# Nanobody variants against CopZ

The target was the copper resistance protein CopZ from Cyanobacteriota.

Target sequence: MTATTPLQLNVPDMACQGCADAIAQAVRRHDPDSQLEADLERKTVWLHTSASEAQVAEAIRNAGYSVA

Starting nanobody, numbered sequentially rather than by an antibody scheme: QVQLQESGGGLVQPGGSLRLSCAASGFTFPPHSLGWFRQAPGKEREFVAASNRGRGTTNYADSVKGRFTISTDNAKNTVYLQMNSLNSGDTAVYYCAAEEMVITSRGILIYRRYWGQGTQVTVSS

This is the structural model for those sequences.
Amino acid sequence: MTATTPLQLNVPDMACQGCADAIAQAVRRHDPDSQLEADLERKTVWLHTSASEAQVAEAIRNAGYSVA
Amino acid sequence: QVQLQESGGGLVQPGGSLRLSCAASGFTFPPHSLGWFRQAPGKEREFVAASNRGRGTTNYADSVKGRFTISTDNAKNTVYLQMNSLNSGDTAVYYCAAEEMVITSRGILIYRRYWGQGTQVTVSS
């Protein structure tokens, strides 16, 4: 596949750039090749990753953030 | 064109030390973070250490804390990894990793990951 639909996750307590940085780091520790975009107003992250949605959500929760 | 060039790998005895370097070029602005991952034969690439310029922090994998030290020369966009007390579990190809963070006109944070080609570290028994 030369293109994939990114995972979309809602992270309601992602309040600032520092939160987005921590989330990106947590996901990258699990999937080092992941690509991430974050919208602080909508509290949404978009991820291109080989990991499942469940694995990504768990990585984010282990970093201390909620995933809706 | 963004480029990451690693150096400093080699063969070392257990208990020995190595210092890895990675020079980053081609970024419009200094990278948001610089760091290191490693991959042993037959294993997935794993996180080692990162220096986050935006947060002013460093982070280490539990397996290397106390033995490895990451540092940066921001004027040269270069990251270093001082590796002490090496053991056979540290044998791997070490990859430099850079993070570029870009903010779009609509306020979206885009995190772009770049990789070097890797440098081999071998700890002989």
């Amino acid at each position: 596949m030369t293109a994939t639909t990114p995972l979309q996750l809602n992270v309601p307590d992602m309040a600032c750039q520092g939160c987005a940085d921590a989330i990106a780091q947590a996901v990258r520790r699990h999937d080092p090749d992941s690509q991430l975009e974050a919208d602080l107003e909508r509290k949404t992250v978009w991820l291109h990753t080989s990991a499942s949605e469940a694995q990504v959500a768990e990585a984010i929760r282990n970093a201390g953030y909620s995933v809706a | 064109q963004v480029q990451l060039q690693e150096s400093g790998g080699g063969l070392v005895q257990p208990g020995g030390s190595l210092r890895l370097s990675c020079a980053a070029s081609g970024f419009t602005f200094p990278p948001h973070s610089l760091g290191w991952f490693r991959q042993a034969p037959g294993k997935e690439r794993e996180f080692v250490a990162a220096s986050n310029r935006g947060r002013g922090t460093t982070n280490y994998a539990d397996s290397v804390k106390g033995r490895f030290t990451i540092s940066t020369d921001n004027a040269k966009n270069t990251v270093y990894l001082q590796m002490n007390s090496l053991n056979s579990g540290d044998t791997a190809v070490y990859y430099c990793a850079a993070e570029e963070m870009v903010i779009t006109s609509r306020g979206i944070l885009i995190y772009r990951r770049y990789w070097g080609q890797g440098t081999q570290v071998t700890v002989s028994s």

None of these binders was made or tested; all structures and binding effects are predictions.

## 1. L109S + I110L

The starting design was the first reference. Its CDR3 residue L109 touched target Q17 and L40 and made a backbone hydrogen bond with target A38, while I110 lay against target E37. With these changes, binding would probably be severely compromised. No reliable pose emerged, but serine may have been too small and polar to replace leucine's packing.

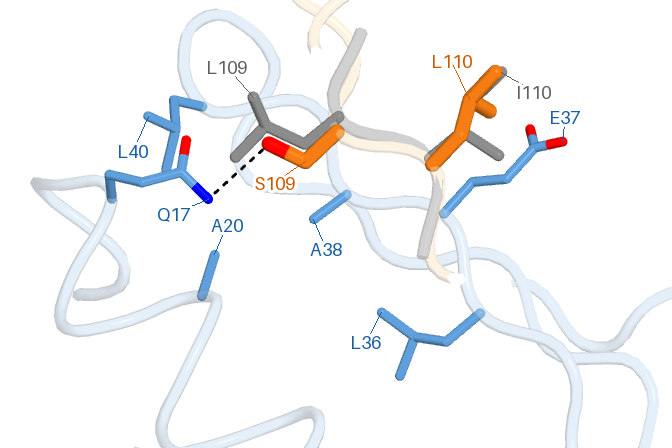
L109S + I110L near target Q17, E37, A38 and L40, with old side chains gray, new ones orange and target residues blue. Throughout, dashed lines are the polar contacts of just the one model drawn; the text follows the consensus of the predictions, so the two can differ.

## 2. Y111W

Binder Y111 rested on target A20, D21, A24 and L36, with hydrogen bonds to D21, R28 and L36. Y111W was predicted to weaken binding greatly. The variant could not be placed reliably; the larger ring perhaps did not fit alongside this reference's other residues.

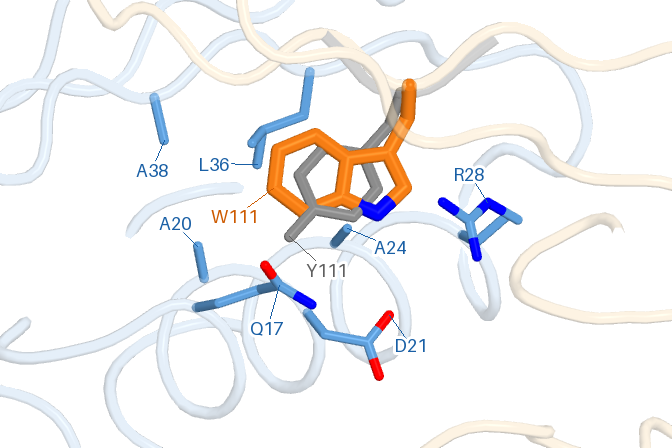
Y111W beside target A20, D21, A24 and L36.

## 3. H32K + G107Y

Binder H32, in CDR1, hydrogen-bonded to target D21, and G107, in CDR3, grazed target A38. The predictions placed this variant below the reference. K32 formed a salt bridge with D21, and Y107 reached target L40 and E41. However, binder R55 and N59 lost hydrogen bonds to the target helix, which may have outweighed those gains.

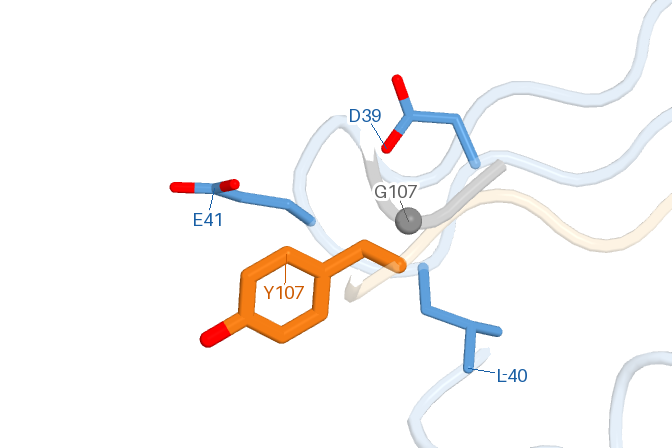
G107Y beside target D39, L40 and E41.

## 4. H32N + R113Y

Binder H32 bonded to target D21, while R113, in CDR3, bonded to the backbone of target P32 and lay against the positively charged target R28. Our calculations indicated that the pair favored complex formation, and it became the reference. N32 only brushed D21, whereas Y113 touched target R28, S34 and Q35 and hydrogen-bonded to the A24 backbone. Relief of repulsion between the arginines was a likely reason, although this variant did not separate the two changes.

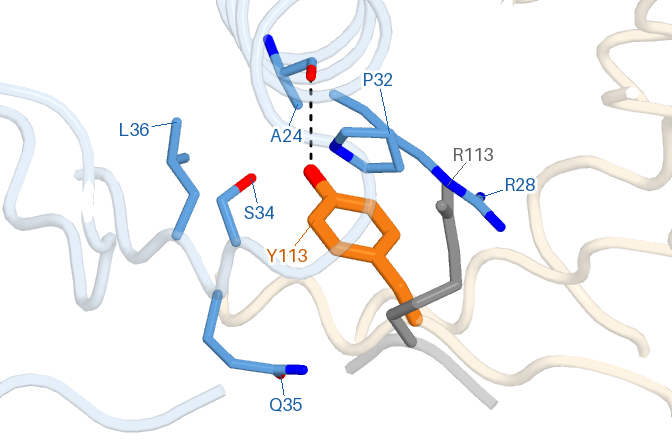
R113Y among target A24, R28, S34 and Q35.

## 5. E99Q + L109Y

In CDR3, E99 made only glancing contact with target A24, Q25 and R28, and L109 lay against target Q17, A38 and L40. If both were changed, binding would probably suffer. Q99 and Y109 kept the same partners, so the contacts did not explain the decline.

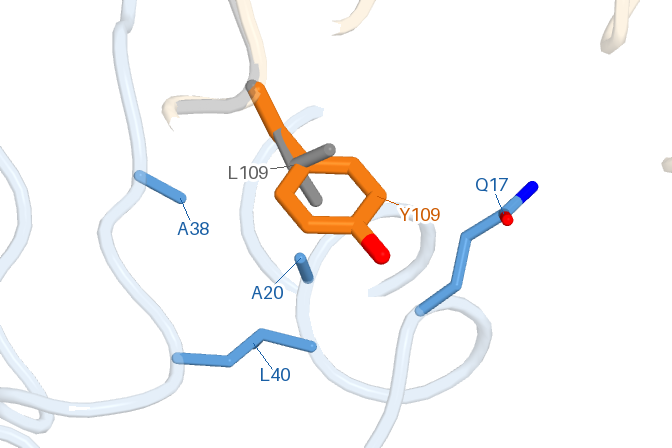
L109Y beside target Q17, A38 and L40.

## 6. F29S + Y113R

Binder F29, in CDR1, had no lasting target contact, while Y113 met target A24, R28, S34 and Q35. These changes were predicted to weaken binding. Arginine again sat near target R28, and framework R45 lost its contacts with target P32 and D33. Renewed repulsion was plausible, though removing F29 might also have unsettled CDR1.

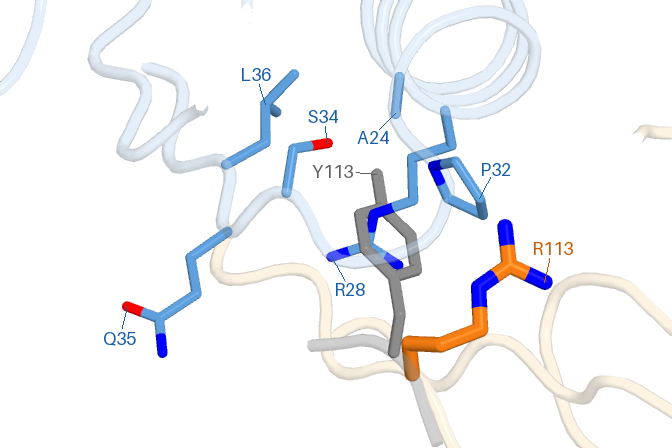
Y113R among target A24, R28, P32 and S34.

## 7. I108T + Y111W

Binder I108 touched target D39, and Y111 spanned target A20, D21, A24 and L36. The calculations put this variant above the reference, which it replaced. T108 hydrogen-bonded to target E37, a sensible match for an acidic strand. W111 lost the backbone bond to L36 but kept a bond to D21 and reached target A38, while binder N52 and R55 gained polar contacts with D21. Since Y111W had fared badly in variant 2, tryptophan probably depended on T108, the earlier H32N + R113Y, or both.

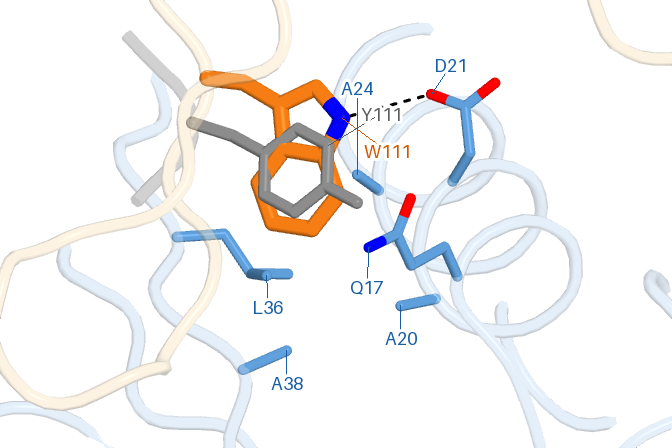
Y111W against target A20, D21, A24, L36 and A38.

## 8. R55T + Y113F

In CDR2, R55 touched target G18 and A22, with a salt bridge to D21 and a hydrogen bond to Q25. Binder Y113 leaned on target R28. Our calculations indicated that the pair disfavored complex formation. F113 still met R28, but T55 lost hold of the target and framework W115 left R28. Lost helix coverage was a likely cause, though the missing tyrosine hydroxyl could also have mattered.

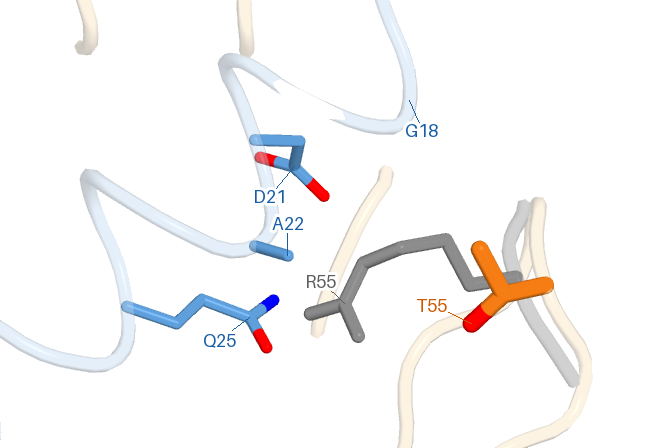
R55T near target G18, D21, A22 and Q25.

## 9. N52D + T108R

Binder N52, in CDR2, hydrogen-bonded to target D21, and T108 lay along target E37, A38 and D39. Making both changes would probably impair binding. R108 formed salt bridges with E37 and D39 but approached target R42, and D52 shifted to target Q25. Binder R55 and R106 lost their own salt bridges. Each new charge may have been repelled by a like charge on the target.

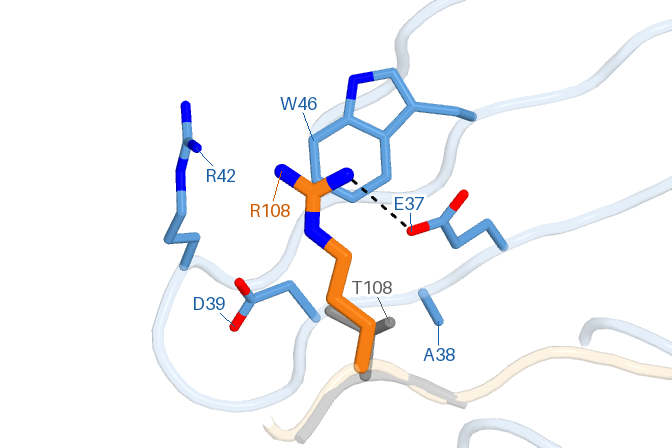
T108R among target E37, D39, R42 and W46.

## 10. N59Y + Y113D

Binder N59, in CDR2, touched target R29, and Y113 touched target R28. The pair was predicted to weaken binding sharply. No dependable pose was available to explain why. Aspartate's charge should complement R28, so loss of the ring at 113 or crowding at 59 may have been responsible.

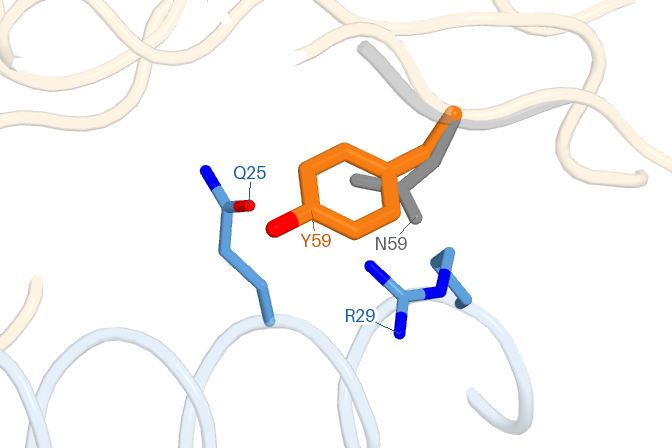
N59Y, laid onto the reference pose, near target Q25 and R29.

## 11. E99D

Binder E99 now lay against target Q25 and hydrogen-bonded to it, close to the negative charge of target D21. The predictions ranked E99D above the reference, and it was carried forward. D99 kept the hydrogen bond without the packing and remained near D21, while binder R55 lost its bond to Q25. The contacts offered no clear explanation; a shorter acid may simply have fitted with less strain.

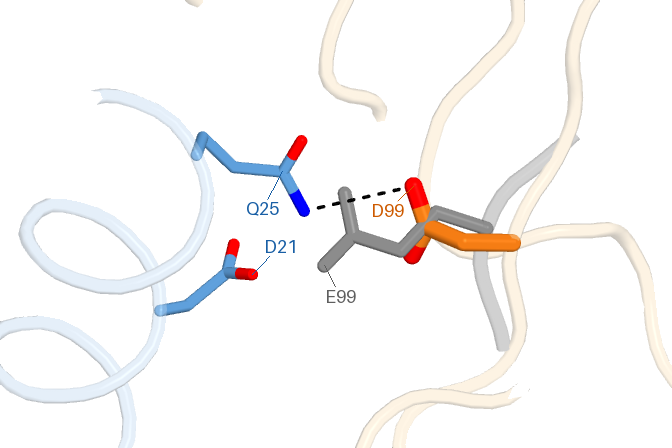
E99D beside target D21 and Q25.

## 12. N59Q + R106Y

Binder N59 hydrogen-bonded to target R29, and R106, in CDR3, formed a salt bridge with target E37. Our calculations indicated that the pair was roughly neutral toward complex formation, and the reference was retained. Neither new residue held a steady contact, suggesting that both polar interactions were dispensable.

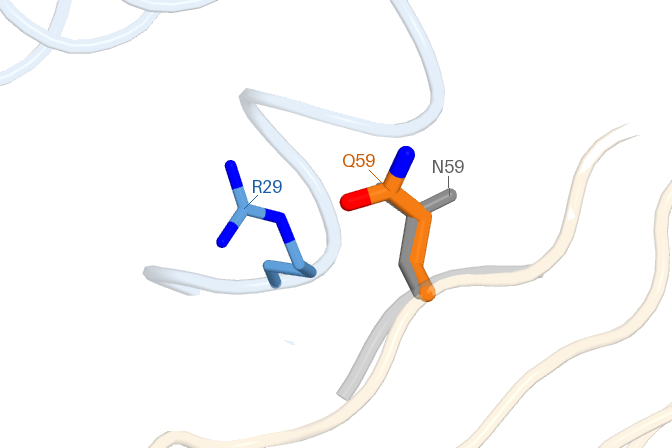
N59Q near target R29.

## 13. N52A + T108F

Binder N52 and T108 hydrogen-bonded to target D21 and E37, respectively. With these changes, binding would probably be compromised. A52 fell out of contact, F108 touched target E37 and D39 without bonding, and binder R106 lost its salt bridge. Nonpolar side chains seemed poor partners for these acids.

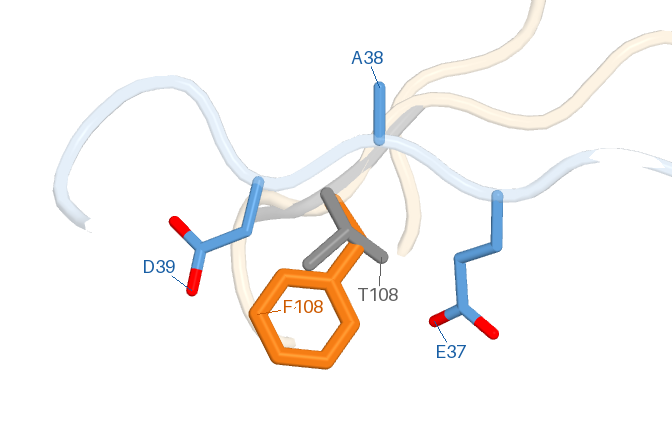
T108F beside target E37, A38 and D39.

## 14. R55L

Binder R55 covered target G18, D21 and A22 and formed a salt bridge with D21. R55L was predicted to leave binding about as it was, and the reference stayed. Leucine covered the same residues without a charge, suggesting that packing mattered more here than the salt bridge. The shorter threonine in variant 8 had not kept those contacts.

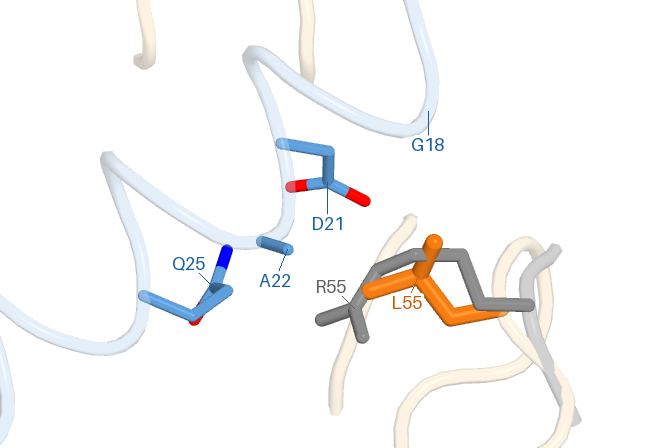
R55L against target G18, D21 and A22.

## 15. Y113R

Binder Y113 rested against target R28. The calculations placed Y113R far below the reference. R113 bonded to the backbone of target P32 but put its charge beside R28, and binder N32 and N52 lost their hydrogen bonds to target D21. This single change supported the repulsion inferred from variants 4 and 6.

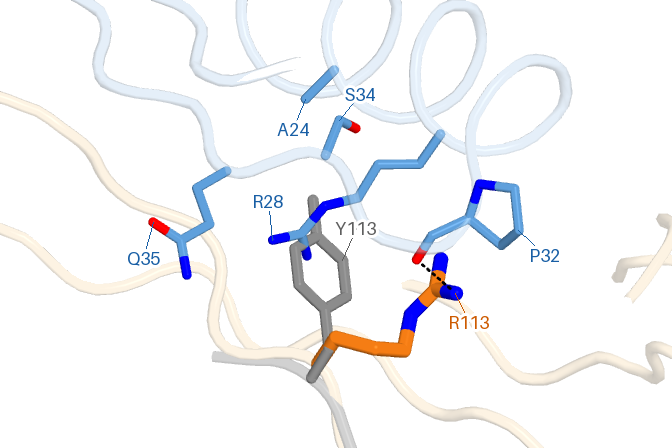
Y113R near target R28 and P32.

## 16. L109Y + W111N

Binder L109 touched target Q17 and L40, and W111 covered target A20, D21, A24, L36 and A38. Our calculations indicated that the pair strongly disfavored complex formation. Y109 preserved leucine's contacts, but N111 only touched A24 and made a backbone bond with L36. Binder R55 also lost target G18 and D21. Removing the large ring probably left the surface between helix and strand poorly covered, although L109Y may have contributed.

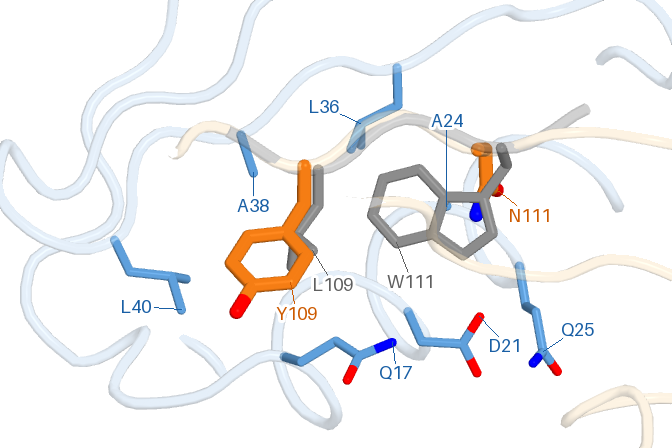
L109Y + W111N among target Q17, D21, A24, L36 and L40.

## 17. W111P

Binder W111 bridged the target's helix and strand and hydrogen-bonded to target D21. With proline there, binding would probably be greatly reduced. No reliable pose was found. Proline lacks both the aromatic surface and a backbone NH, and may have distorted CDR3.

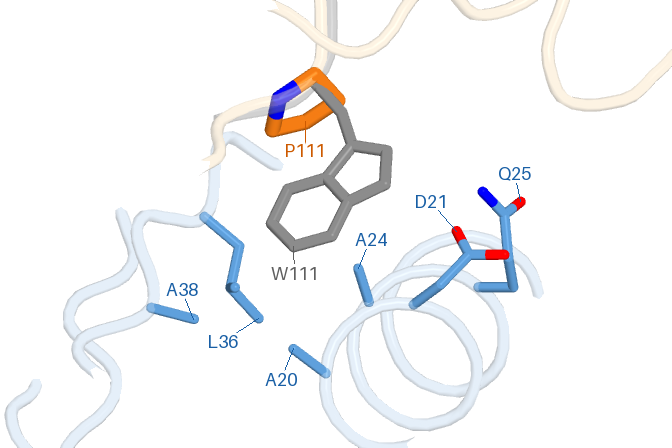
W111P, laid onto the reference pose, near target A20, D21, A24 and L36.

## The final design and what the predictions favor

The best design was variant 11, carrying H32N + E99D + I108T + Y111W + R113Y. It was predicted to bind far better than the start, with a confidently modelled interface.

Final sequence: QVQLQESGGGLVQPGGSLRLSCAASGFTFPPNSLGWFRQAPGKEREFVAASNRGRGTTNYADSVKGRFTISTDNAKNTVYLQMNSLNSGDTAVYYCAADEMVITSRGTLIWRYYWGQGTQVTVSS

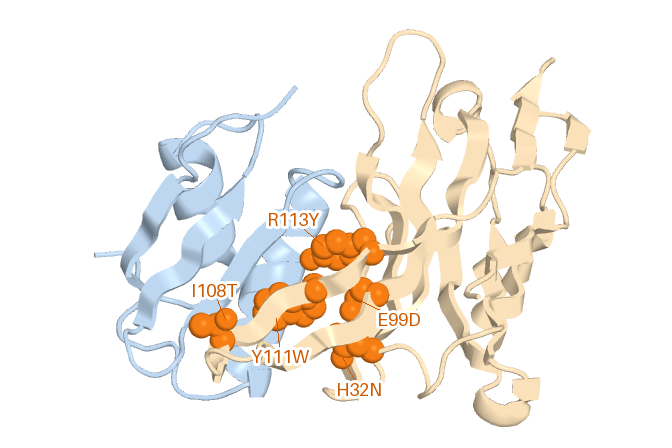
The final complex, with the target pale blue, the binder pale orange and side chains that differ from the start as orange spheres.

The predictions favor a CDR3 that runs along the target strand and reaches onto the helix. Its core is a large aromatic residue at 111, covering target A20, D21, A24 and L36; tryptophan was favored only alongside N32, T108 and Y113. Around it, they favor a small hydrogen-bonding residue at 108 facing target E37, leucine at 109 with its backbone paired to target A38, aspartate at 99 near target Q25, and tyrosine at 113 against target R28. Outside CDR3, the favored design offers target D21 neutral hydrogen-bond donors at 32 and 52, and a side chain at 55 long enough to cover the helix, charged or not.

The clearest things to avoid are arginine at 113 and proline at 111. Paired changes also argue against asparagine at 111, aspartate at 113, serine or tyrosine at 109, and bulky residues at 108. Extra salt bridges were no guarantee of better predicted binding.